# Substitutions in a minibinder against a DUF4286 family protein

The target is a DUF4286 family protein from Myxococcia.

Target sequence: MERGVMLVLSNATDASRLEEFNRWYDEIHVHEVLEVPGVVAATRYELDEDQMMPGDDGFGRRFLVVYELESEDLRSVRDAIRATSGQRSHSDLLELDPLPALAIFRRLGPRVEG

Starting minibinder sequence: SKYAEEIEEFLKILEEELKKKGGKVTAEEALDMVLEFAKENGVDKKEFIRFTLYDVWEGGGSDDDEIQAKMFEVMQEAYRLFKEREKKQ

This is the structural model for those sequences.
């Protein structure tokens, strides 16, 4: 069993419609992604206003979703996402310039607690 | 999803053009192609280019990874060019 995370950083196109954007994301979009085999959980975050340095560095994006991945092979999760392209809902509230940034990270070891 | 069949059909046309030109389709050419396709099929131009770009970003369009990467690159540039043209109107 391989484990990892898929991080997606995104923006809304319209600051006056953030509640609508987040509602679509929370109620529709994350659930559609969870239908992909190997995507087992999702947690959404917003860029905090207090960062380590002045100015933020969300890499130009204000919202993050962390998808937890579990699969015999993480490549099959990527392949399943690609194979189901066009099957998830679209929103004119999702900024595409810049596009969301997506990265898949393989877990290196067990969770460490404090 | 909305326009799923139209997007699939357009991306096959773009894939064929990219293969024909050795991956050398310009942003202006891709923009003209997607807008003409939207017009011919009676679909909203702005929605169509956005949904097409998103589909490609998710990995749609081609089983050939090099062609897929070219599709993504040119559709990103086409969308930026589309937005520039809208601001001048």
């Amino acid at each position: 069993m391989e484990r990892g995370v898929m991080l997606v950083l995104s923006n809304a196109t319209d600051a006056s419609r953030l509640e609508e954007f987040n509602r679509w994301y929370d109620e529709i979009h994350v659930h559609e992604v969870l239908e992909v085999p190997g995507v087992v959980a999702a947690t959404r975050y917003e860029l905090d206003e207090d960062q380590m340095m002045p100015g933020d560095d969300g890499f130009g994006r204000r919202f993050l979703v962390v998808y937890e991945l579990e699969s015999e092979d993480l490549r099959s999760v990527r392949d399943a996402i690609r194979a189901t392209s066009g099957q998830r809902s679209h929103s004119d509230l999702l900024e595409l310039d810049p596009l969301p940034a997506l990265a898949i990270f393989r877990r290196l070891g067990p969770r460490v607690e404090g | 999803s909305k326009y799923a069949e139209e997007i699939e059909e357009f991306l096959k046309i773009l894939e064929e053009e990219l293969k024909k030109k050795g991956g050398k389709v310009t942003a202006e050419e891709a923009l003209d192609m997607v807008l003409e396709f939207a017009k011919e099929n009676g679909v909203d131009k702005k929605e169509f280019i956005r949904f097409t770009l998103y589909d490609v970003w998710e990995g749609g369009g081609s089983d050939d990874d090099e062609i897929q990467a070219k599709m993504f690159e040119v559709m990103q540039e086409a969308y930026r060019l589309f937005k520039e043209r809208e601001k001048k109107q």

All structures and outcomes described here are computed predictions, not measurements.

Trial 1. For binding to the target, Gly59Glu is predicted to be strongly detrimental relative to the starting design, which remains the baseline. This binder loop position goes from grazing the target's Arg82 and Ser85 to resting against Ser85. Binder Glu58 gains a hydrogen bond to Ser85, but Asp55 loses that partner and Ser1 loses the target's Gly86. A side chain here may crowd its neighbours.

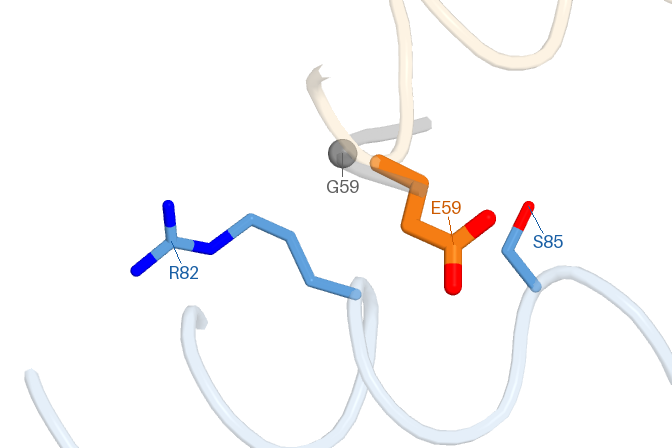
Gly59Glu beside target Arg82 and Ser85, with the old side chain gray, the new one orange and target residues blue. Dashes in these pictures mark polar contacts in a single prediction; only those that persist from model to model count as bonds in the text.

Trial 2. Predicted binding strength for the Phe51Tyr variant seems higher than for the baseline. The ring, on binder helix 3, stays against the target's His90, and the added hydroxyl hydrogen-bonds to the target's Asp92, a likely source of the gain. Binder Asp55 also shifts, trading side-chain bonds to target Ser85 and Gly86 for one to His90 and a backbone bond to Ser85. This variant becomes the baseline.

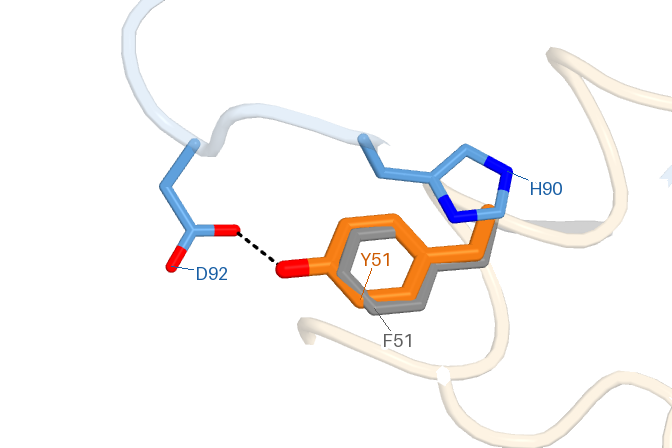
Phe51Tyr with target His90 and Asp92.

Trial 3. Computed for Phe72Leu with Phe82Tyr: tighter binding to the target. Both lie on binder helix 4. Leu72 meets the target's Leu99 as the phenylalanine did, position 82 has no steady target contact either way, and the backbone of binder Gly60 gains a hydrogen bond to target Ser85. The binder may seat slightly differently, but neither substitution can be credited alone. Both join Tyr51 in the baseline.

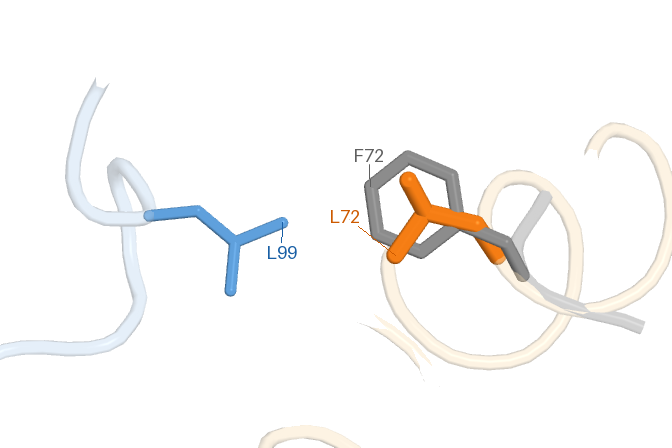
Phe72Leu with target Leu99.

Trial 4. For binding to the target, Asp55Glu with Leu72Phe is predicted to be strongly detrimental. The longer acid at helix 3 position 55 lies against the target's Ser85 and Gly86 but gives up the hydrogen bonds to Ser85 and His90. Binder Tyr51 also loses its bond to target Asp92, while the restored Phe72 still meets Leu99. A disturbed polar network is plausible, though either substitution could be responsible.

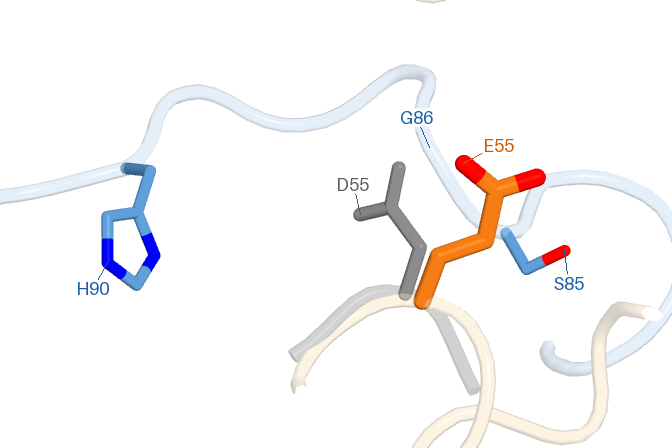
Asp55Glu with target Ser85, Gly86 and His90.

Trial 5. Predicted binding strength for the Arg50Ser and Asp55Glu variant seems lower than for the baseline. Arg50, on binder helix 3, hydrogen-bonds to the target backbone at Ser91, Asp92 and Leu94, forms a salt bridge with Asp92 and leans on Leu96. Serine is too short for this and only brushes His90 and Leu96. Glu55 again lacks the aspartate's hydrogen bonds, so the loss cannot be assigned to one position.

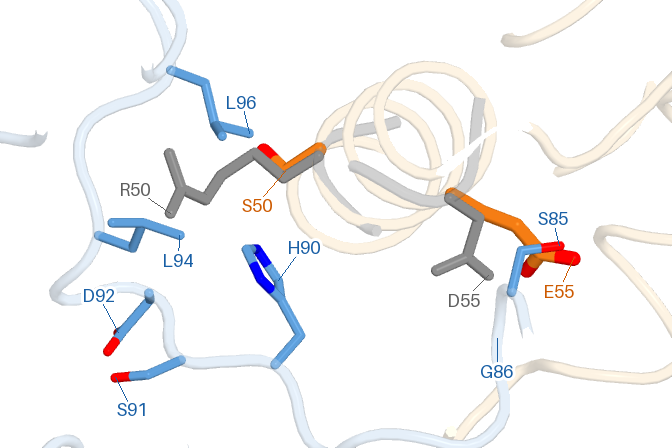
Arg50Ser and Asp55Glu with target Ser85, Gly86, His90, Ser91, Asp92, Leu94 and Leu96.

Trial 6. Computed for Trp57His: much weaker binding to the target. This helix 3 tryptophan covers the target's Val8, Leu99, Pro100 and Leu102 and hydrogen-bonds to the Pro100 backbone. Histidine keeps all of this except Val8, although binder Asp55 and Glu58 lose bonds to target His90 and Gly86, respectively. A smaller, more polar ring probably suits this hydrophobic patch poorly.

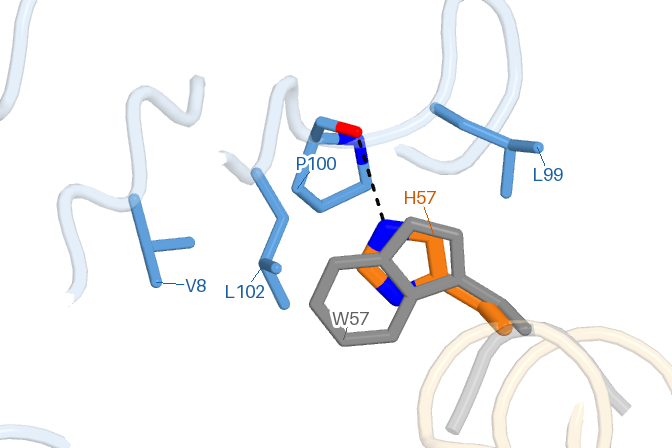
Trp57His with target Val8, Leu99, Pro100 and Leu102.

Trial 7. For binding to the target, Trp57Leu is predicted to be detrimental. Leucine touches the target's Leu99 and Pro100 but loses Val8, Leu102 and the backbone hydrogen bond. It costs less than histidine despite retaining less contact, which suggests that hydrophobic character matters more here than the hydrogen bond.

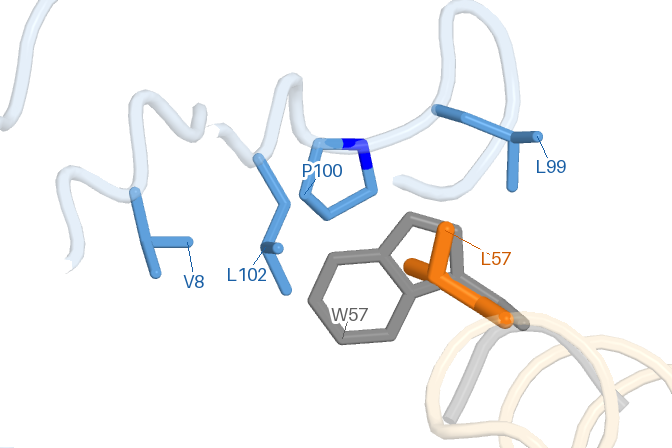
Trp57Leu with target Val8, Leu99, Pro100 and Leu102.

Trial 8. Predicted binding strength for the Ser62Ala variant seems level with the baseline, which is kept. Either residue at this binder loop position has only a glancing contact with the target's Arg82, so the hydroxyl appears to contribute little.

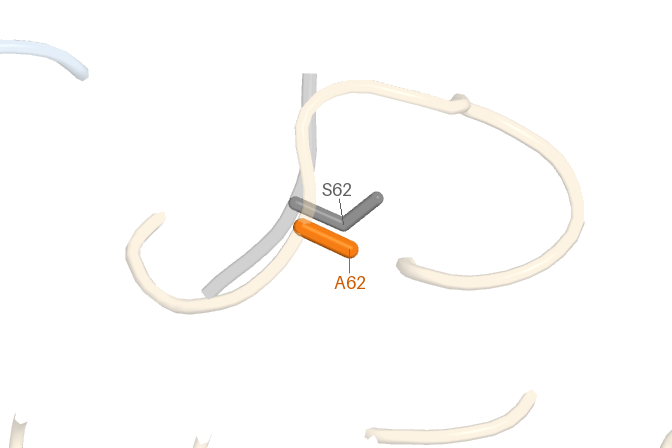
Ser62Ala, with no target residue close enough to be drawn.

Trial 9. Computed for Ser1Asn with Asp65Tyr: weaker binding to the target. At the binder's N terminus, asparagine bonds to the target's Gly86 through its side chain, where serine used its backbone. On helix 4, Tyr65 replaces a salt bridge to the target's Arg82 with simple packing. The bonds from binder Tyr51 to Asp92 and Asp55 to His90 also disappear, so the cost may be partly indirect.

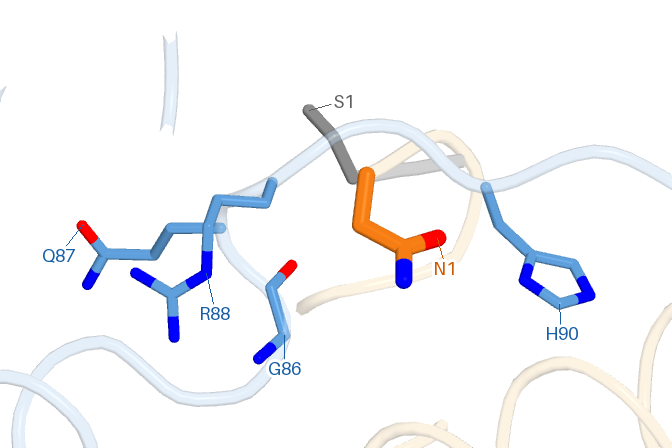
Ser1Asn with target Gly86, Gln87, Arg88 and His90.

Trial 10. For binding to the target, Leu53Ile with Tyr79Val is predicted to be strongly detrimental. On helix 3, Ile53 keeps the target's Leu99 but loses Leu96. On helix 4, Val79 falls short of Leu96 and Asp97, which the tyrosine covered. Both substitutions withdraw from Leu96, so poorer burial of that hydrophobic side chain is a likely shared cause.

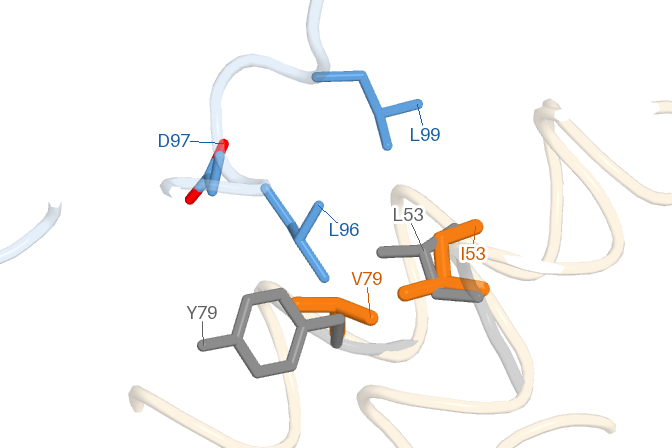
Leu53Ile and Tyr79Val with target Leu96, Asp97 and Leu99.

Trial 11. Predicted binding strength for the Leu72Phe and Lys83Tyr variant seems lower than for the baseline. Phe72 keeps the contact with target Leu99. Further along helix 4, Tyr83 loses the lysine's salt bridge to target Asp97 and finds no steady partner, while binder Tyr54 slips off target Leu96. The missing charge pair may matter, but the return to phenylalanine could also contribute.

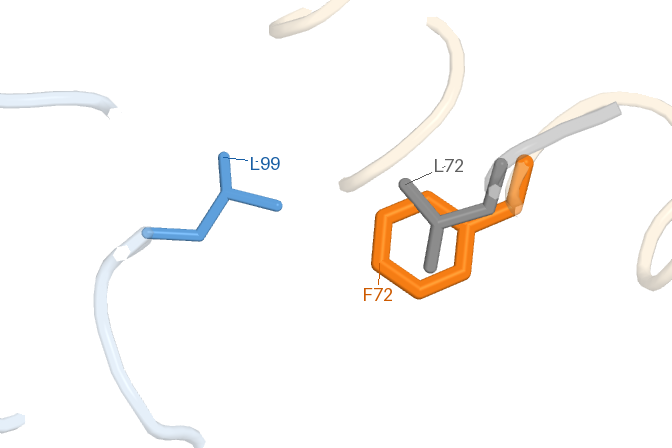
Leu72Phe with target Leu99.

Trial 12. Computed for Arg50Trp: much weaker binding to the target. The indole spreads over the target's His90, Ser91, Asp92, Leu94 and Leu96 and keeps the backbone hydrogen bond to Leu94. The salt bridge and the bonds to Ser91 and Asp92 vanish, as does binder Tyr51's bond to Asp92. Broad contact apparently cannot replace arginine's charge and hydrogen-bond donors on this loop.

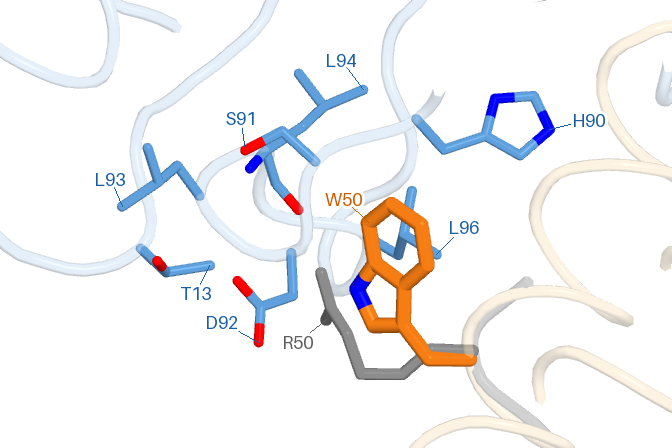
Arg50Trp with target Thr13, His90, Ser91, Asp92, Leu93, Leu94 and Leu96.

Trial 13. For binding to the target, Glu58Pro is predicted to be strongly detrimental. The glutamate, at the end of helix 3, lies against the target's Ser85, hydrogen-bonds to the Gly86 backbone and pairs with Arg88. Proline merely skims Arg82 and Ser85, and binder Gly60 loses its bond to Ser85. Besides removing the charge, proline may distort the helix.

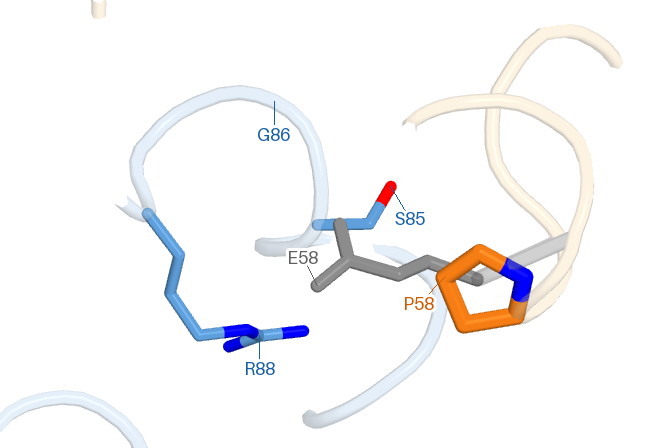
Glu58Pro with target Ser85, Gly86 and Arg88.

Trial 14. Predicted binding strength for the Asp65Gln variant seems level with the baseline, which is kept. Glutamine gives up the salt bridge to the target's Arg82 and makes only faint contact with Arg78 and Arg82. That bridge appears dispensable, so its loss alone is unlikely to explain trial 9.

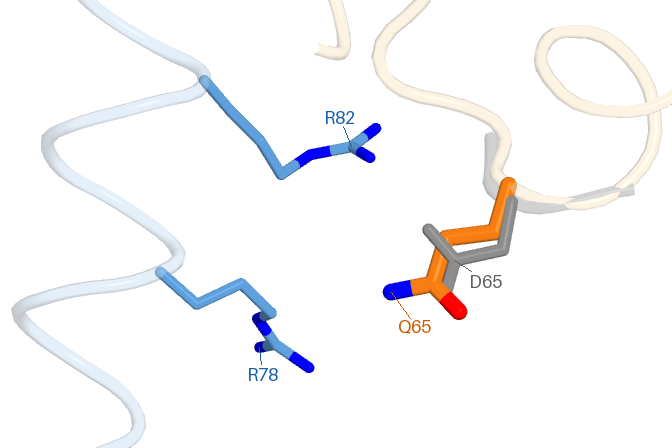
Asp65Gln with target Arg78 and Arg82.

Trial 15. Computed for Arg50Ile: weaker binding to the target. Isoleucine touches the target's Asp92 but can neither pair with its charge nor bond to the loop backbone, and binder Tyr51 again loses its bond to Asp92. As with tryptophan, the missing polar interactions are the likely cause, although the contacts do not show why isoleucine costs less.

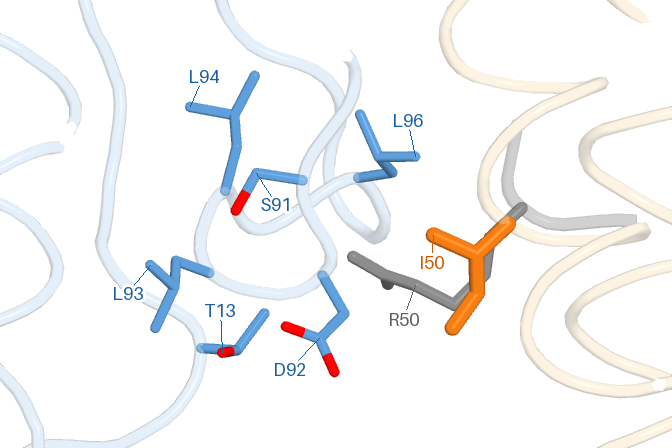
Arg50Ile with target Thr13, Ser91, Asp92, Leu93, Leu94 and Leu96.

Trial 16. For binding to the target, Tyr51Leu with Arg80Met is predicted to be detrimental. Leu51 still meets the target's His90 but has no hydroxyl for Asp92. On helix 4, Met80 loses the arginine's salt bridge and hardly reaches target Asp97. Each substitution removes a polar partner from a target aspartate, and either could account for the loss.

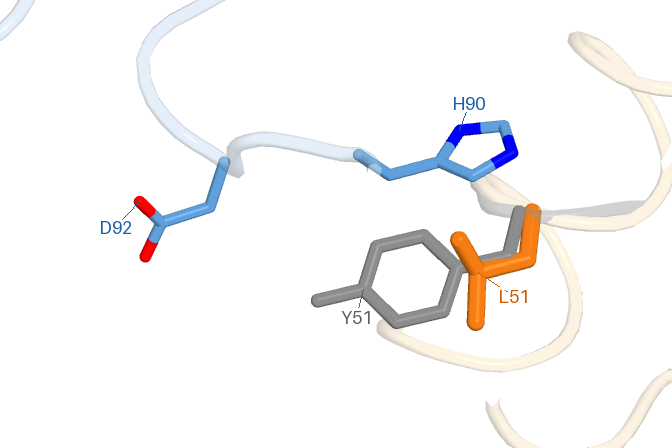
Tyr51Leu with target His90 and Asp92.

Trial 17. Predicted binding strength for the Ser1His and Arg50Glu variant seems far lower than for the baseline. His1 loses the backbone bond to target Gly86 and sits loosely by Gly86, Gln87 and Arg88. Glu50 retains only the contact with target Leu96 and brings a negative charge near Asp92. Repulsion would fit the other results at position 50, though His1 may share the cost.

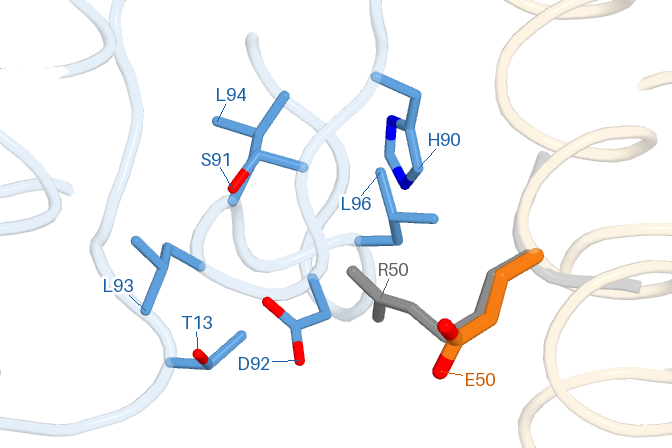
Arg50Glu with target Thr13, His90, Ser91, Asp92, Leu93, Leu94 and Leu96.

Trial 18. Computed for Glu58Gly: weaker binding to the target. Glycine loses the bond to target Gly86 and the salt bridge to Arg88, leaving only marginal contact with Ile81, Arg82 and Ser85. Since glycine and proline both fall short, the glutamate side chain probably matters in itself, with proline perhaps adding backbone strain.

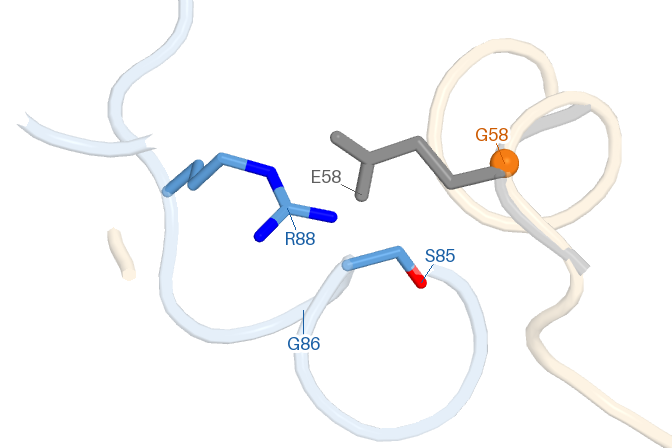
Glu58Gly with target Ser85, Gly86 and Arg88.

Trial 19. For binding to the target, Glu47Leu with Tyr79Lys is predicted to be detrimental. Leu47, on helix 3, removes a like charge near the target's Asp92 but scarcely contacts it. Lys79 loses the tyrosine's hold on target Leu96 and Asp97, and binder Lys83 loses its salt bridge to Asp97. These losses may outweigh any relief from repulsion.

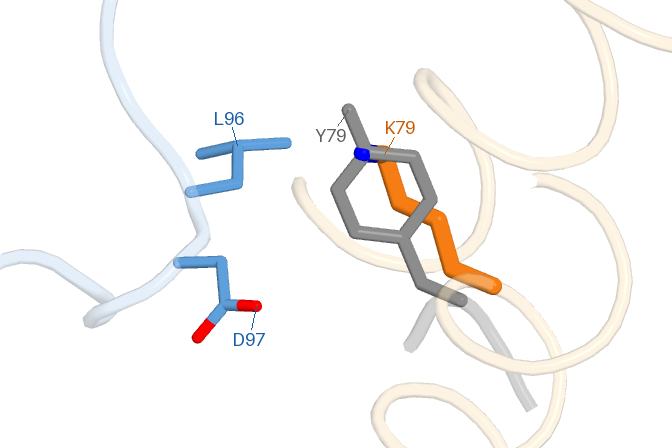
Tyr79Lys with target Leu96 and Asp97.

The best design overall is the trial 3 variant, carrying Phe51Tyr, Phe72Leu and Phe82Tyr. It is predicted to bind far better than the starting design, with a confidently modelled interface.

Final sequence: SKYAEEIEEFLKILEEELKKKGGKVTAEEALDMVLEFAKENGVDKKEFIRYTLYDVWEGGGSDDDEIQAKMLEVMQEAYRLYKEREKKQ

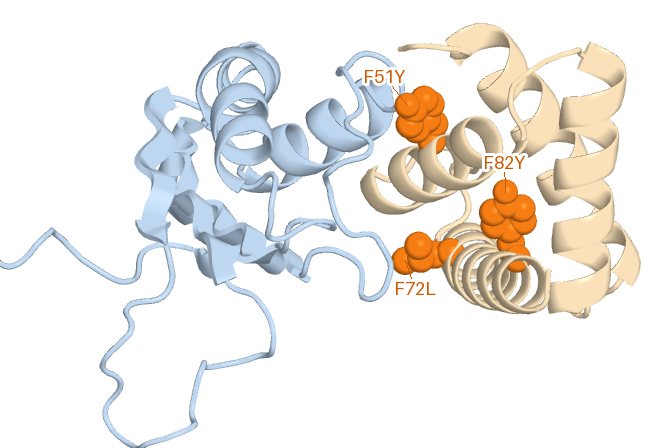
The whole final complex, with the target pale blue, the binder pale orange and side chains that differ from the start as orange spheres.

The predictions favor a binder whose helices 3 and 4 follow the target's loop from Ser85 to Pro100, matching its polar and hydrophobic stretches in turn. The clearest preferences come from single substitutions. Binder position 50 needs arginine for the target's Asp92 and the surrounding backbone, position 51 does better with tyrosine than phenylalanine between His90 and Asp92, and position 58 needs glutamate for Gly86 and Arg88. Position 57 calls for the large hydrophobic ring of tryptophan over Val8, Leu99, Pro100 and Leu102.

Paired substitutions give less certain support for keeping binder Leu53 and Tyr79 on target Leu96, Leu72 on Leu99, the short acid Asp55 by Ser85 and His90, and positive Arg80 and Lys83 beside Asp97. Binder positions 62 and 65 tolerate alanine and glutamine, respectively. The predictions disfavor glutamate in place of Gly59, proline or glycine at 58, smaller side chains at 57, and trading the polar interactions of Arg50 for hydrophobic bulk.